Engineer: The target is a transcriptional repressor from Actinomycetota.

Target sequence: MVTRAYAVAVNLEVELRTHGYRVTTARRVVWNILSATGEHLTAPTITSRVHAVDPSINSASVYRALTLFAELGLVRESRYDDASTWEPFHDDAAIHLVCSECGQVMHHDTELVPRLRRAIQVTTDFAPDEIDVRVSGRCDHCPAESST

Starting minibinder sequence: SRRALRRLGRVPRSMRRRQSALMAAHRSVRRFFQRNPDIGLSPEEKQAVLYALEDVPDAFMAWVFRPDGEDDQ

The two are predicted to dock like this:
């Protein structure tokens, strides 16, 4: 069966070995957690999920994996409300919905981001490397009252 | 302040820049090996050098996240 090429773009072991890095259990576990979710996750949330899989992996190993993945272009670090969240790198297919009340970040897949990339490329001589669309608002989880 | 960093889910920008700089050294040496295949090192020796360069950023991050009386494995 032919898989969708753009949906399975990364073989972590190949990427690590190609760049001269070790393949470790911590790196596999962190990658699996990020790849299985559509959510942007903070390092503490990732650490908690890692501990559910393998309690021997500490927070330092989680942060090392995230930093390494970002250096290799495998994940995107996004800064919202003075915190960092992490997700696998995607070809600009999603926008980020940020709750200004609780700080929750969701992503929403849309063809509008690829269309924006093409529009910029067609109407200008600019070649975008990365498009990061952030929409601030209030999630259903937060009450309409905005006093903090 | 390491407790505050964990609660906020981030590492200070200066520490992230240090980590990135250490990883850049690893990339520079890897690219040097690719551009200079005749330097008299076996593939195993080149891999050992790159693994050693990986250990420096790993040690730095272990220090940043070291326990200070609160269990964080």
């Amino acid at each position: 069966m032919v898989t969708r090429a753009y949906a399975v773009a990364v073989n972590l072991e190949v990427e690590l070995r190609t760049h001269g890095y070790r393949v470790t259990t911590a790196r596999r576990v962190v990658w699996n957690i990020l790849s299985a979710t559509g959510e942007h996750l903070t390092a503490p949330t990732i650490t908690s999920r890692v501990h559910a899989v393998d309690p021997s992996i500490n927070s330092a190993s989680v942060y090392r994996a995230l930093t390494l993945f970002a250096e290799l272009g495998l994940v995107r670090e996004s800064r919202y409300d003075d915190a960092s969240t992490w997700e696998p790198f995607h070809d600009d297919a999603a926008i980020h919905l940020v709750c200004s009340e609780c700080g929750q970040v969701m992503h929403h897949d849309t063809e509008l981001v690829p269309r924006l990339r093409r529009a910029i490329q067609v109407t200008t001589d600019f070649a975008p490397d990365e498009i990061d669309v952030r929409v601030s608002g209030r999630c259903d989880h937060c009450p309409a009252e905005s006093s903090t | 302040s390491r407790r505050a960093l964990r609660r906020l889910g981030r590492v200070p920008r200066s520490m992230r820049r240090r980590q990135s700089a250490l990883m850049a050294a690893h990339r520079s040496v890897r690219r040097f090996f690719q551009r200079n295949p005749d330097i008299g090192l076996s593939p195993e020796e080149k891999q050992a050098v790159l693994y050693a360069l990986e250990d420096v950023p790993d040690a730095f991050m272990a220090w940043v996240f070291r326990p200070d009386g609160e269990d964080d494995q």

Analyst: All structures and binding changes here reflect a prediction model's assessment of each variant, not measurements.

Engineer: The first mutant changes binder leucine 8 to methionine. What happens?

Analyst: Leu8, in the first helix, has no consistent contact with the target. Predicted binding is reduced, and the model cannot place the mutant reliably. The contacts do not explain why.

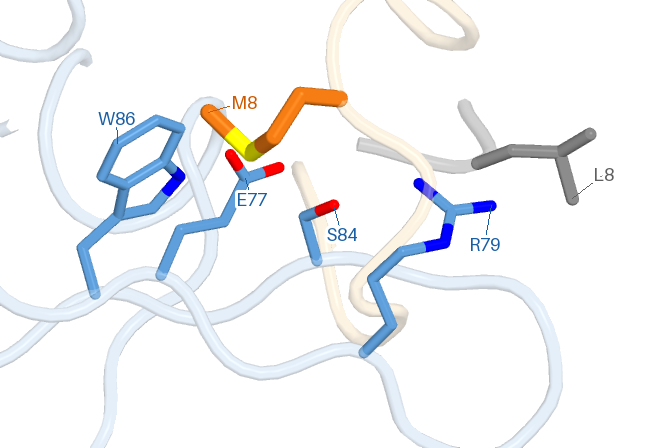
Leucine 8 to methionine on the parent's pose, with the old side chain gray, the new one orange, and target Glu77, Arg79, Ser84 and Trp86 blue. Here and below, any dashes link polar atoms that lie close in one sampled model; the text goes by what most predictions agree on, which may be fewer bonds.

Engineer: What about tyrosine 51 to serine?

Analyst: Tyr51, in the binder's third helix, rests against target Arg22. The mutant is predicted to bind worse, and its position on the target is uncertain. Serine is probably too short to cover the arginine as the ring does.

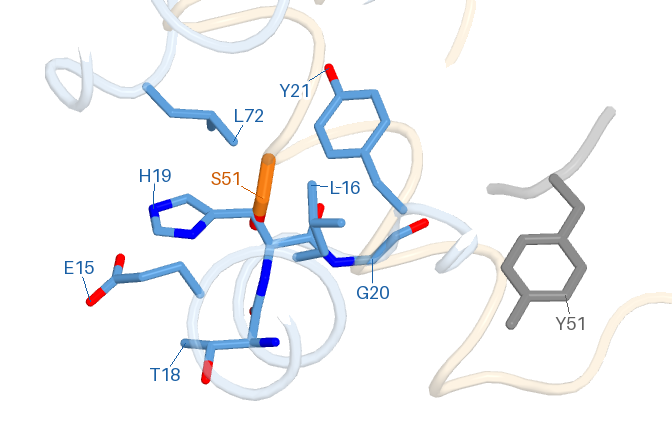
Tyrosine 51 to serine on the parent's pose, with target residues including His19, Gly20 and Tyr21.

Engineer: And methionine 23 to arginine?

Analyst: From the second helix, Met23 lies against target Thr67, Leu68 and Glu71. The change is a predicted loss, with no dependable arrangement of the complex. Arginine could in principle pair with Glu71, but its charge may be poorly suited to the nonpolar surface around Leu68.

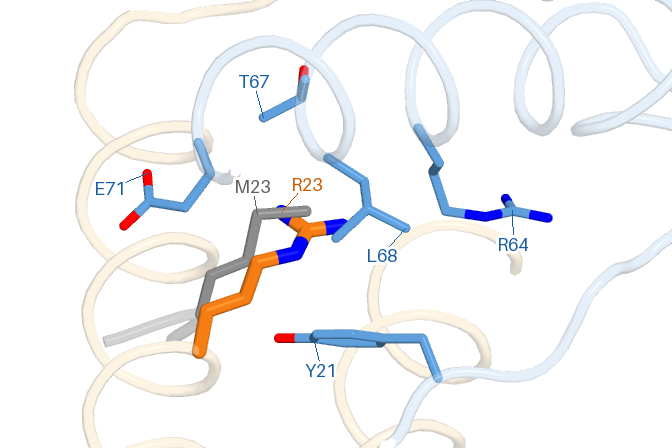
Methionine 23 to arginine, with target Tyr21, Arg64, Thr67, Leu68 and Glu71.

Engineer: How does methionine 61 to lysine fare?

Analyst: Met61, in the third helix, sits against target Tyr63 and Arg64. Lysine is predicted to diminish binding, and the model finds no convincing fit. The two side chains are similar in length, so the likely trouble is a positive charge beside Arg64.

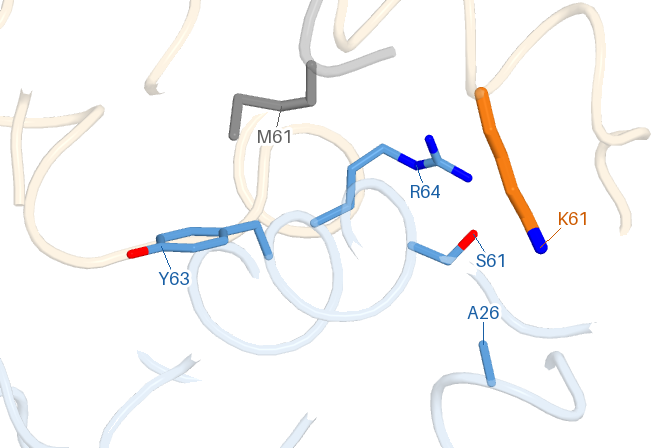
Methionine 61 to lysine on the parent's pose, with target residues including Tyr63 and Arg64.

Engineer: What if we change methionine 23 to aspartate?

Analyst: This again replaces the side chain touching target Thr67, Leu68 and Glu71. Predicted binding is reduced, with no trustworthy placement. Aspartate probably gives up nonpolar contact and may also repel Glu71.

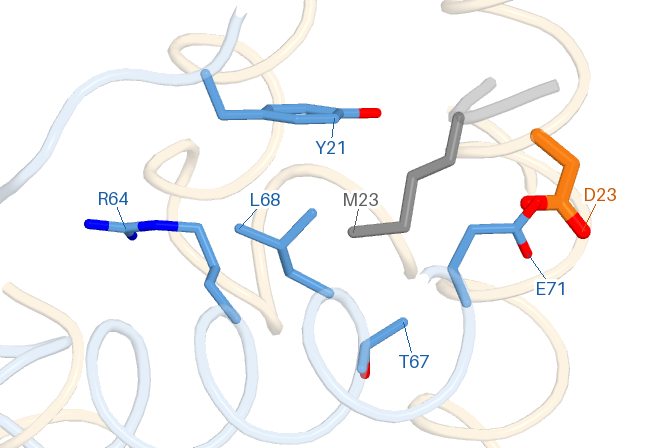
Methionine 23 to aspartate on the parent's pose, with target residues including Thr67, Leu68 and Glu71.

Engineer: What does phenylalanine 65 to methionine do?

Analyst: Phe65, in the third helix, covers target Ser59, Ala60 and Tyr63. The mutant is predicted to bind worse, and its docking is unresolved. Methionine is also hydrophobic, which suggests that the ring's broad, rigid shape matters here.

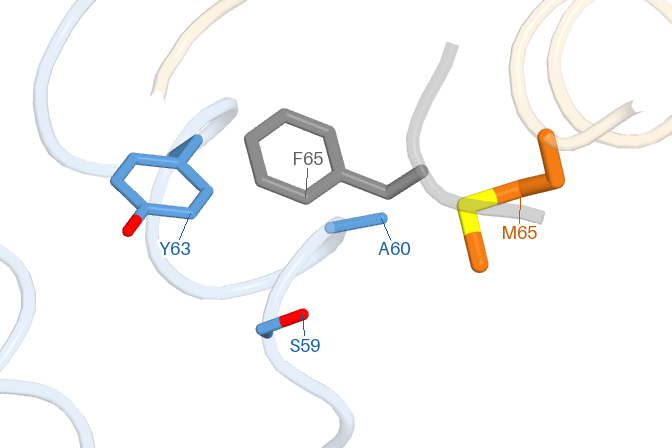
Phenylalanine 65 to methionine, with target Ser59, Ala60 and Tyr63.

Engineer: And aspartate 58 to glutamate?

Analyst: Asp58, also in the third helix, forms salt bridges with the target's Arg27 and Arg64 and leans against the latter. The result is a predicted loss, without a reliable model of the complex. The charge is the same, so the extra methylene may push the carboxylate out of position.

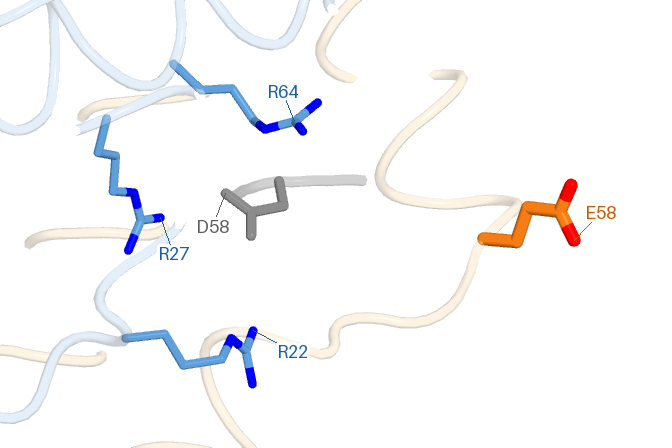
Aspartate 58 to glutamate on the parent's pose, with target Arg22, Arg27 and Arg64.

Engineer: How about glutamine 19 to asparagine?

Analyst: In the parent, which is still the starting design, Gln19 of the second helix only grazes target Thr67. Predicted binding is greatly improved, and this mutant becomes the parent.

Asn19 makes a hydrogen bond to Thr67. Elsewhere, binder Tyr51 gains contact with target Gly20 and Tyr21, and binder Glu54 gains a salt bridge to target Arg64. The shorter side chain seems to hold its amide at a suitable distance from the threonine, perhaps letting the whole binding face settle.

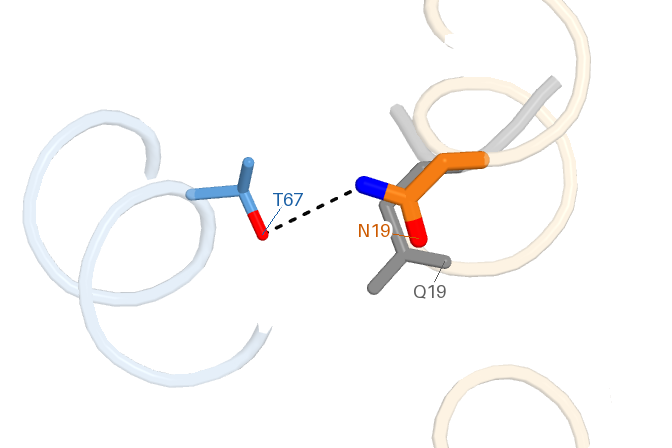
Glutamine 19 to asparagine, with target Thr67.

Engineer: On this parent, what comes of changing leucine 8 to methionine?

Analyst: Leu8 now brushes target Pro44. The change brings a large predicted loss, and the binder's placement becomes uncertain. So faint a contact hardly explains that, though leucine might help support the binder's own shape.

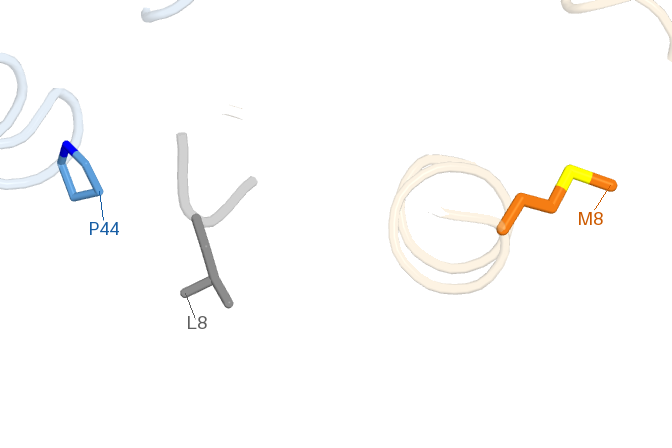
Leucine 8 to methionine on the parent's pose, with target Pro44.

Engineer: What about methionine 23 to leucine?

Analyst: Met23 still meets target Thr67, Leu68 and Glu71. The mutant is predicted to bind far worse.

Leucine keeps those neighbors and adds target Tyr21, while binder Arg16 gains a salt bridge to target Glu77. However, the hydrogen bond from binder Asn19 to Thr67 disappears, and target Arg64 loses its salt bridge with binder Glu54 and its contact with binder Pro57. The branched side chain may fit locally while shifting the rest of the interface.

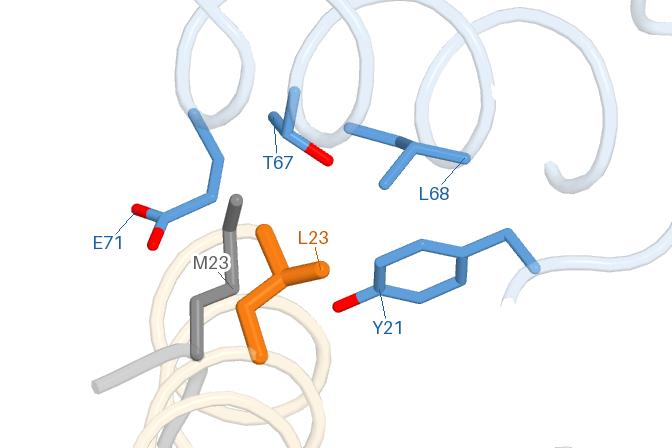
Methionine 23 to leucine, with the parent laid onto the mutant's pose beside target Tyr21, Thr67, Leu68 and Glu71.

Engineer: And valine 11 to isoleucine?

Analyst: Val11, in the loop after the first helix, touches target Tyr63. Predicted binding is sharply reduced. Isoleucine touches the same tyrosine, so the contacts offer no explanation, although the extra carbon may be awkward to accommodate.

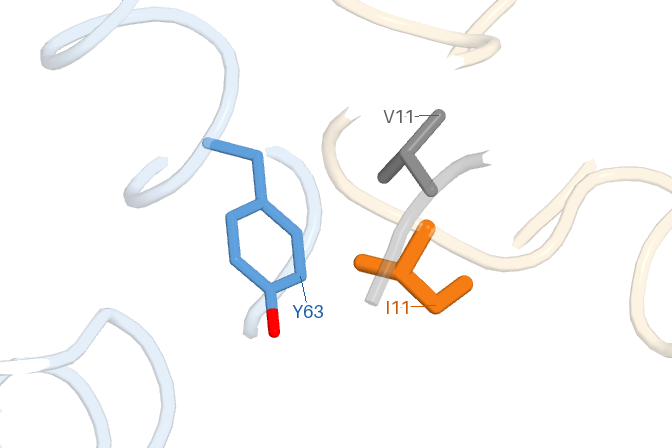
Valine 11 to isoleucine, with target Tyr63.

Engineer: What happens with glutamate 54 to arginine?

Analyst: Glu54, in the third helix, lies against target Tyr21 and Arg22, hydrogen bonds to the Arg22 backbone, and forms salt bridges with target Arg27 and Arg64. The change is predicted to diminish binding greatly, leaving no credible placement. It most likely trades attraction for repulsion among the target's arginines.

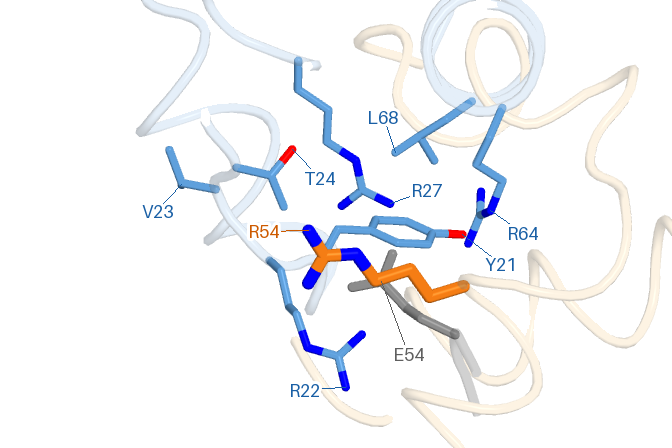
Glutamate 54 to arginine on the parent's pose, with target residues including Tyr21, Arg22, Arg27 and Arg64.

Engineer: How does leucine 8 to valine compare?

Analyst: The parent's Leu8 has only its glancing contact with target Pro44. Valine gives a large predicted loss, and the model cannot settle on a complex. Valine is less favorable in helices, but methionine suits them and also loses, so leucine's particular shape may matter. The contacts leave this open.

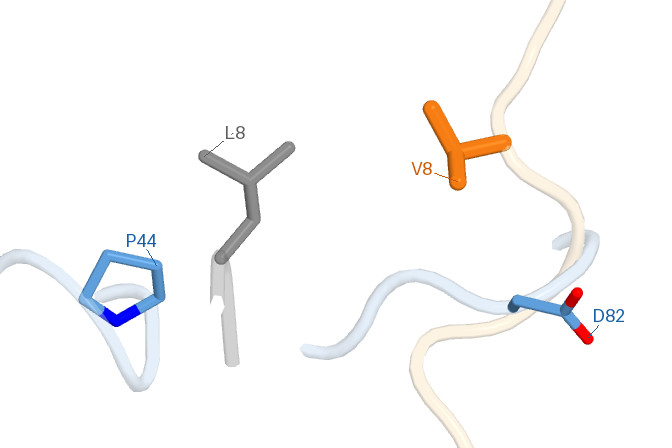
Leucine 8 to valine on the parent's pose, with target Pro44 and Asp82.

Engineer: And proline 57 to glutamine?

Analyst: Pro57, in the third helix, rests against target Arg64. Glutamine is predicted to boost binding, so it joins Asn19 in the parent.

Gln57 keeps the contact with Arg64 and adds a hydrogen bond to it, which proline's side chain cannot make. Binder Glu54 gains a salt bridge to target Arg22 and binder Met61 reaches target Ala60, while binder Tyr51 loses touch with target Gly20. The new hydrogen bond plausibly helps, and removing proline may also relax the helix.

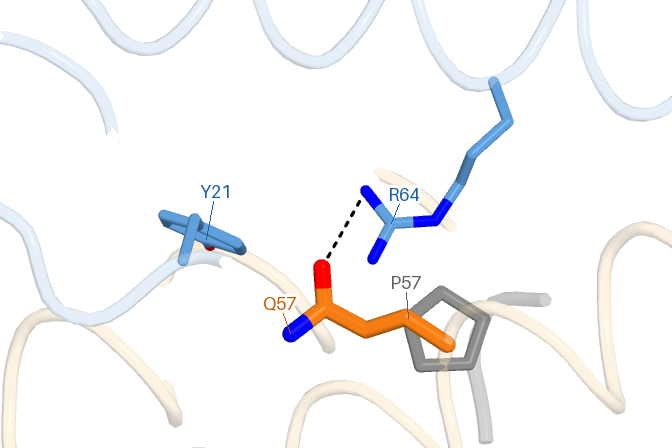
Proline 57 to glutamine, with target Tyr21 and Arg64.

Engineer: What does tyrosine 51 to methionine do?

Analyst: Tyr51 now lies against target Tyr21 and Arg22. Predicted binding is essentially unchanged, and the parent keeps its tyrosine. Met51 touches only Arg22. Given the loss with serine on the starting design, reaching that arginine seems to matter more than having a ring.

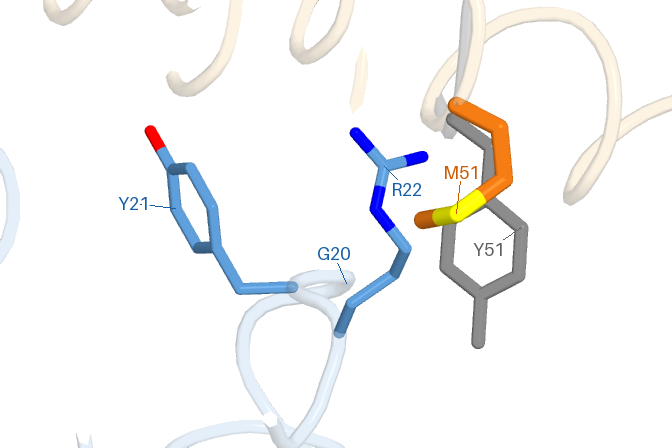
Tyrosine 51 to methionine, with target Gly20, Tyr21 and Arg22.

Engineer: How about methionine 23 to tryptophan?

Analyst: In this parent, Met23 touches target Thr67 and Glu71. The mutant is predicted to bind worse, so methionine stays.

Trp23 keeps those contacts, adds target Tyr21 and Leu68, and hydrogen bonds to Thr67. Binder Gln47 also gains a hydrogen bond to the backbone of target Gly20, and binder Asp58 nestles against target Arg64. But binder Gln57 loses its hydrogen bond to Arg64, and binder Arg10 no longer rests on target Asp82 or bonds to its backbone. Making room for the large ring may cost more elsewhere than it gains locally.

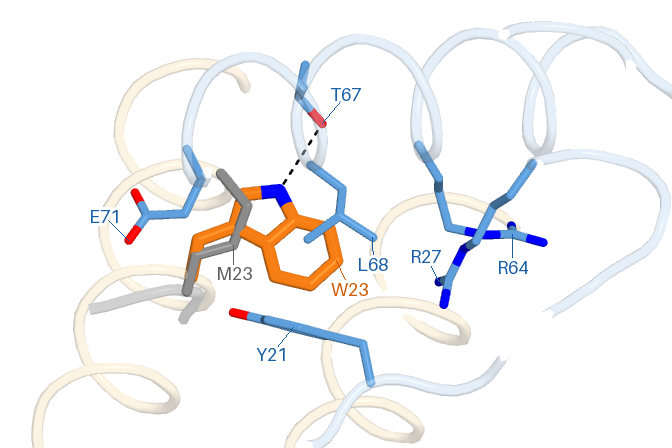
Methionine 23 to tryptophan, with target Tyr21, Arg27, Arg64, Thr67, Leu68 and Glu71.

Engineer: Which design comes out best overall?

Analyst: The one combining glutamine 19 to asparagine with proline 57 to glutamine. It is predicted to bind far better than the start, and its interface is modelled with confidence.

Final sequence: SRRALRRLGRVPRSMRRRNSALMAAHRSVRRFFQRNPDIGLSPEEKQAVLYALEDVQDAFMAWVFRPDGEDDQ

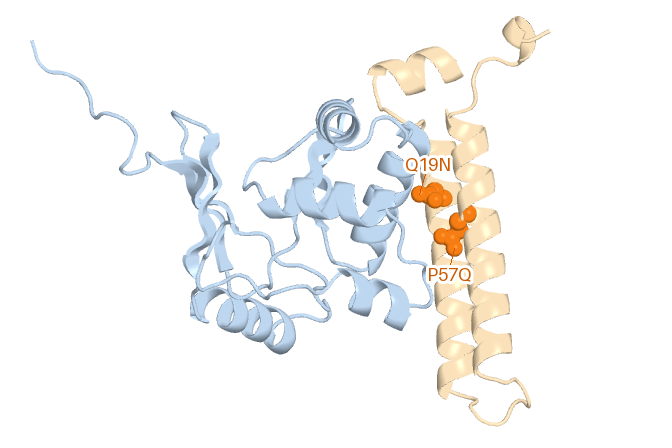
The whole final complex, with the target pale blue, the binder pale orange, and the changed side chains Asn19 and Gln57 as orange spheres.

Engineer: So what does this target want from a binder?

Analyst: The predictions favor acidic side chains facing the target's Arg22, Arg27 and Arg64. Binder Glu54 and Asp58 fill that role, alongside the untested Asp55. They also favor well-placed amides, with a short asparagine at binder position 19 for target Thr67 and a glutamine at 57 for target Arg64.

Around target Tyr63, the preference is for nonpolar side chains of particular shapes: binder Val11, Met61 and the aromatic Phe65. Flexible methionine at binder position 23 does better than the charged, branched and bulky alternatives tried. Position 51 appears to need enough reach to meet target Arg22, which tyrosine or methionine supplies, and Leu8 is favored for reasons the contacts do not reveal.

The predictions argue against positive charge at binder positions 54 and 61, either charge at 23, and a small side chain at 51. They also discourage assuming that a similar residue is a safe substitute, or that added local contacts will make up for hydrogen bonds and salt bridges lost elsewhere.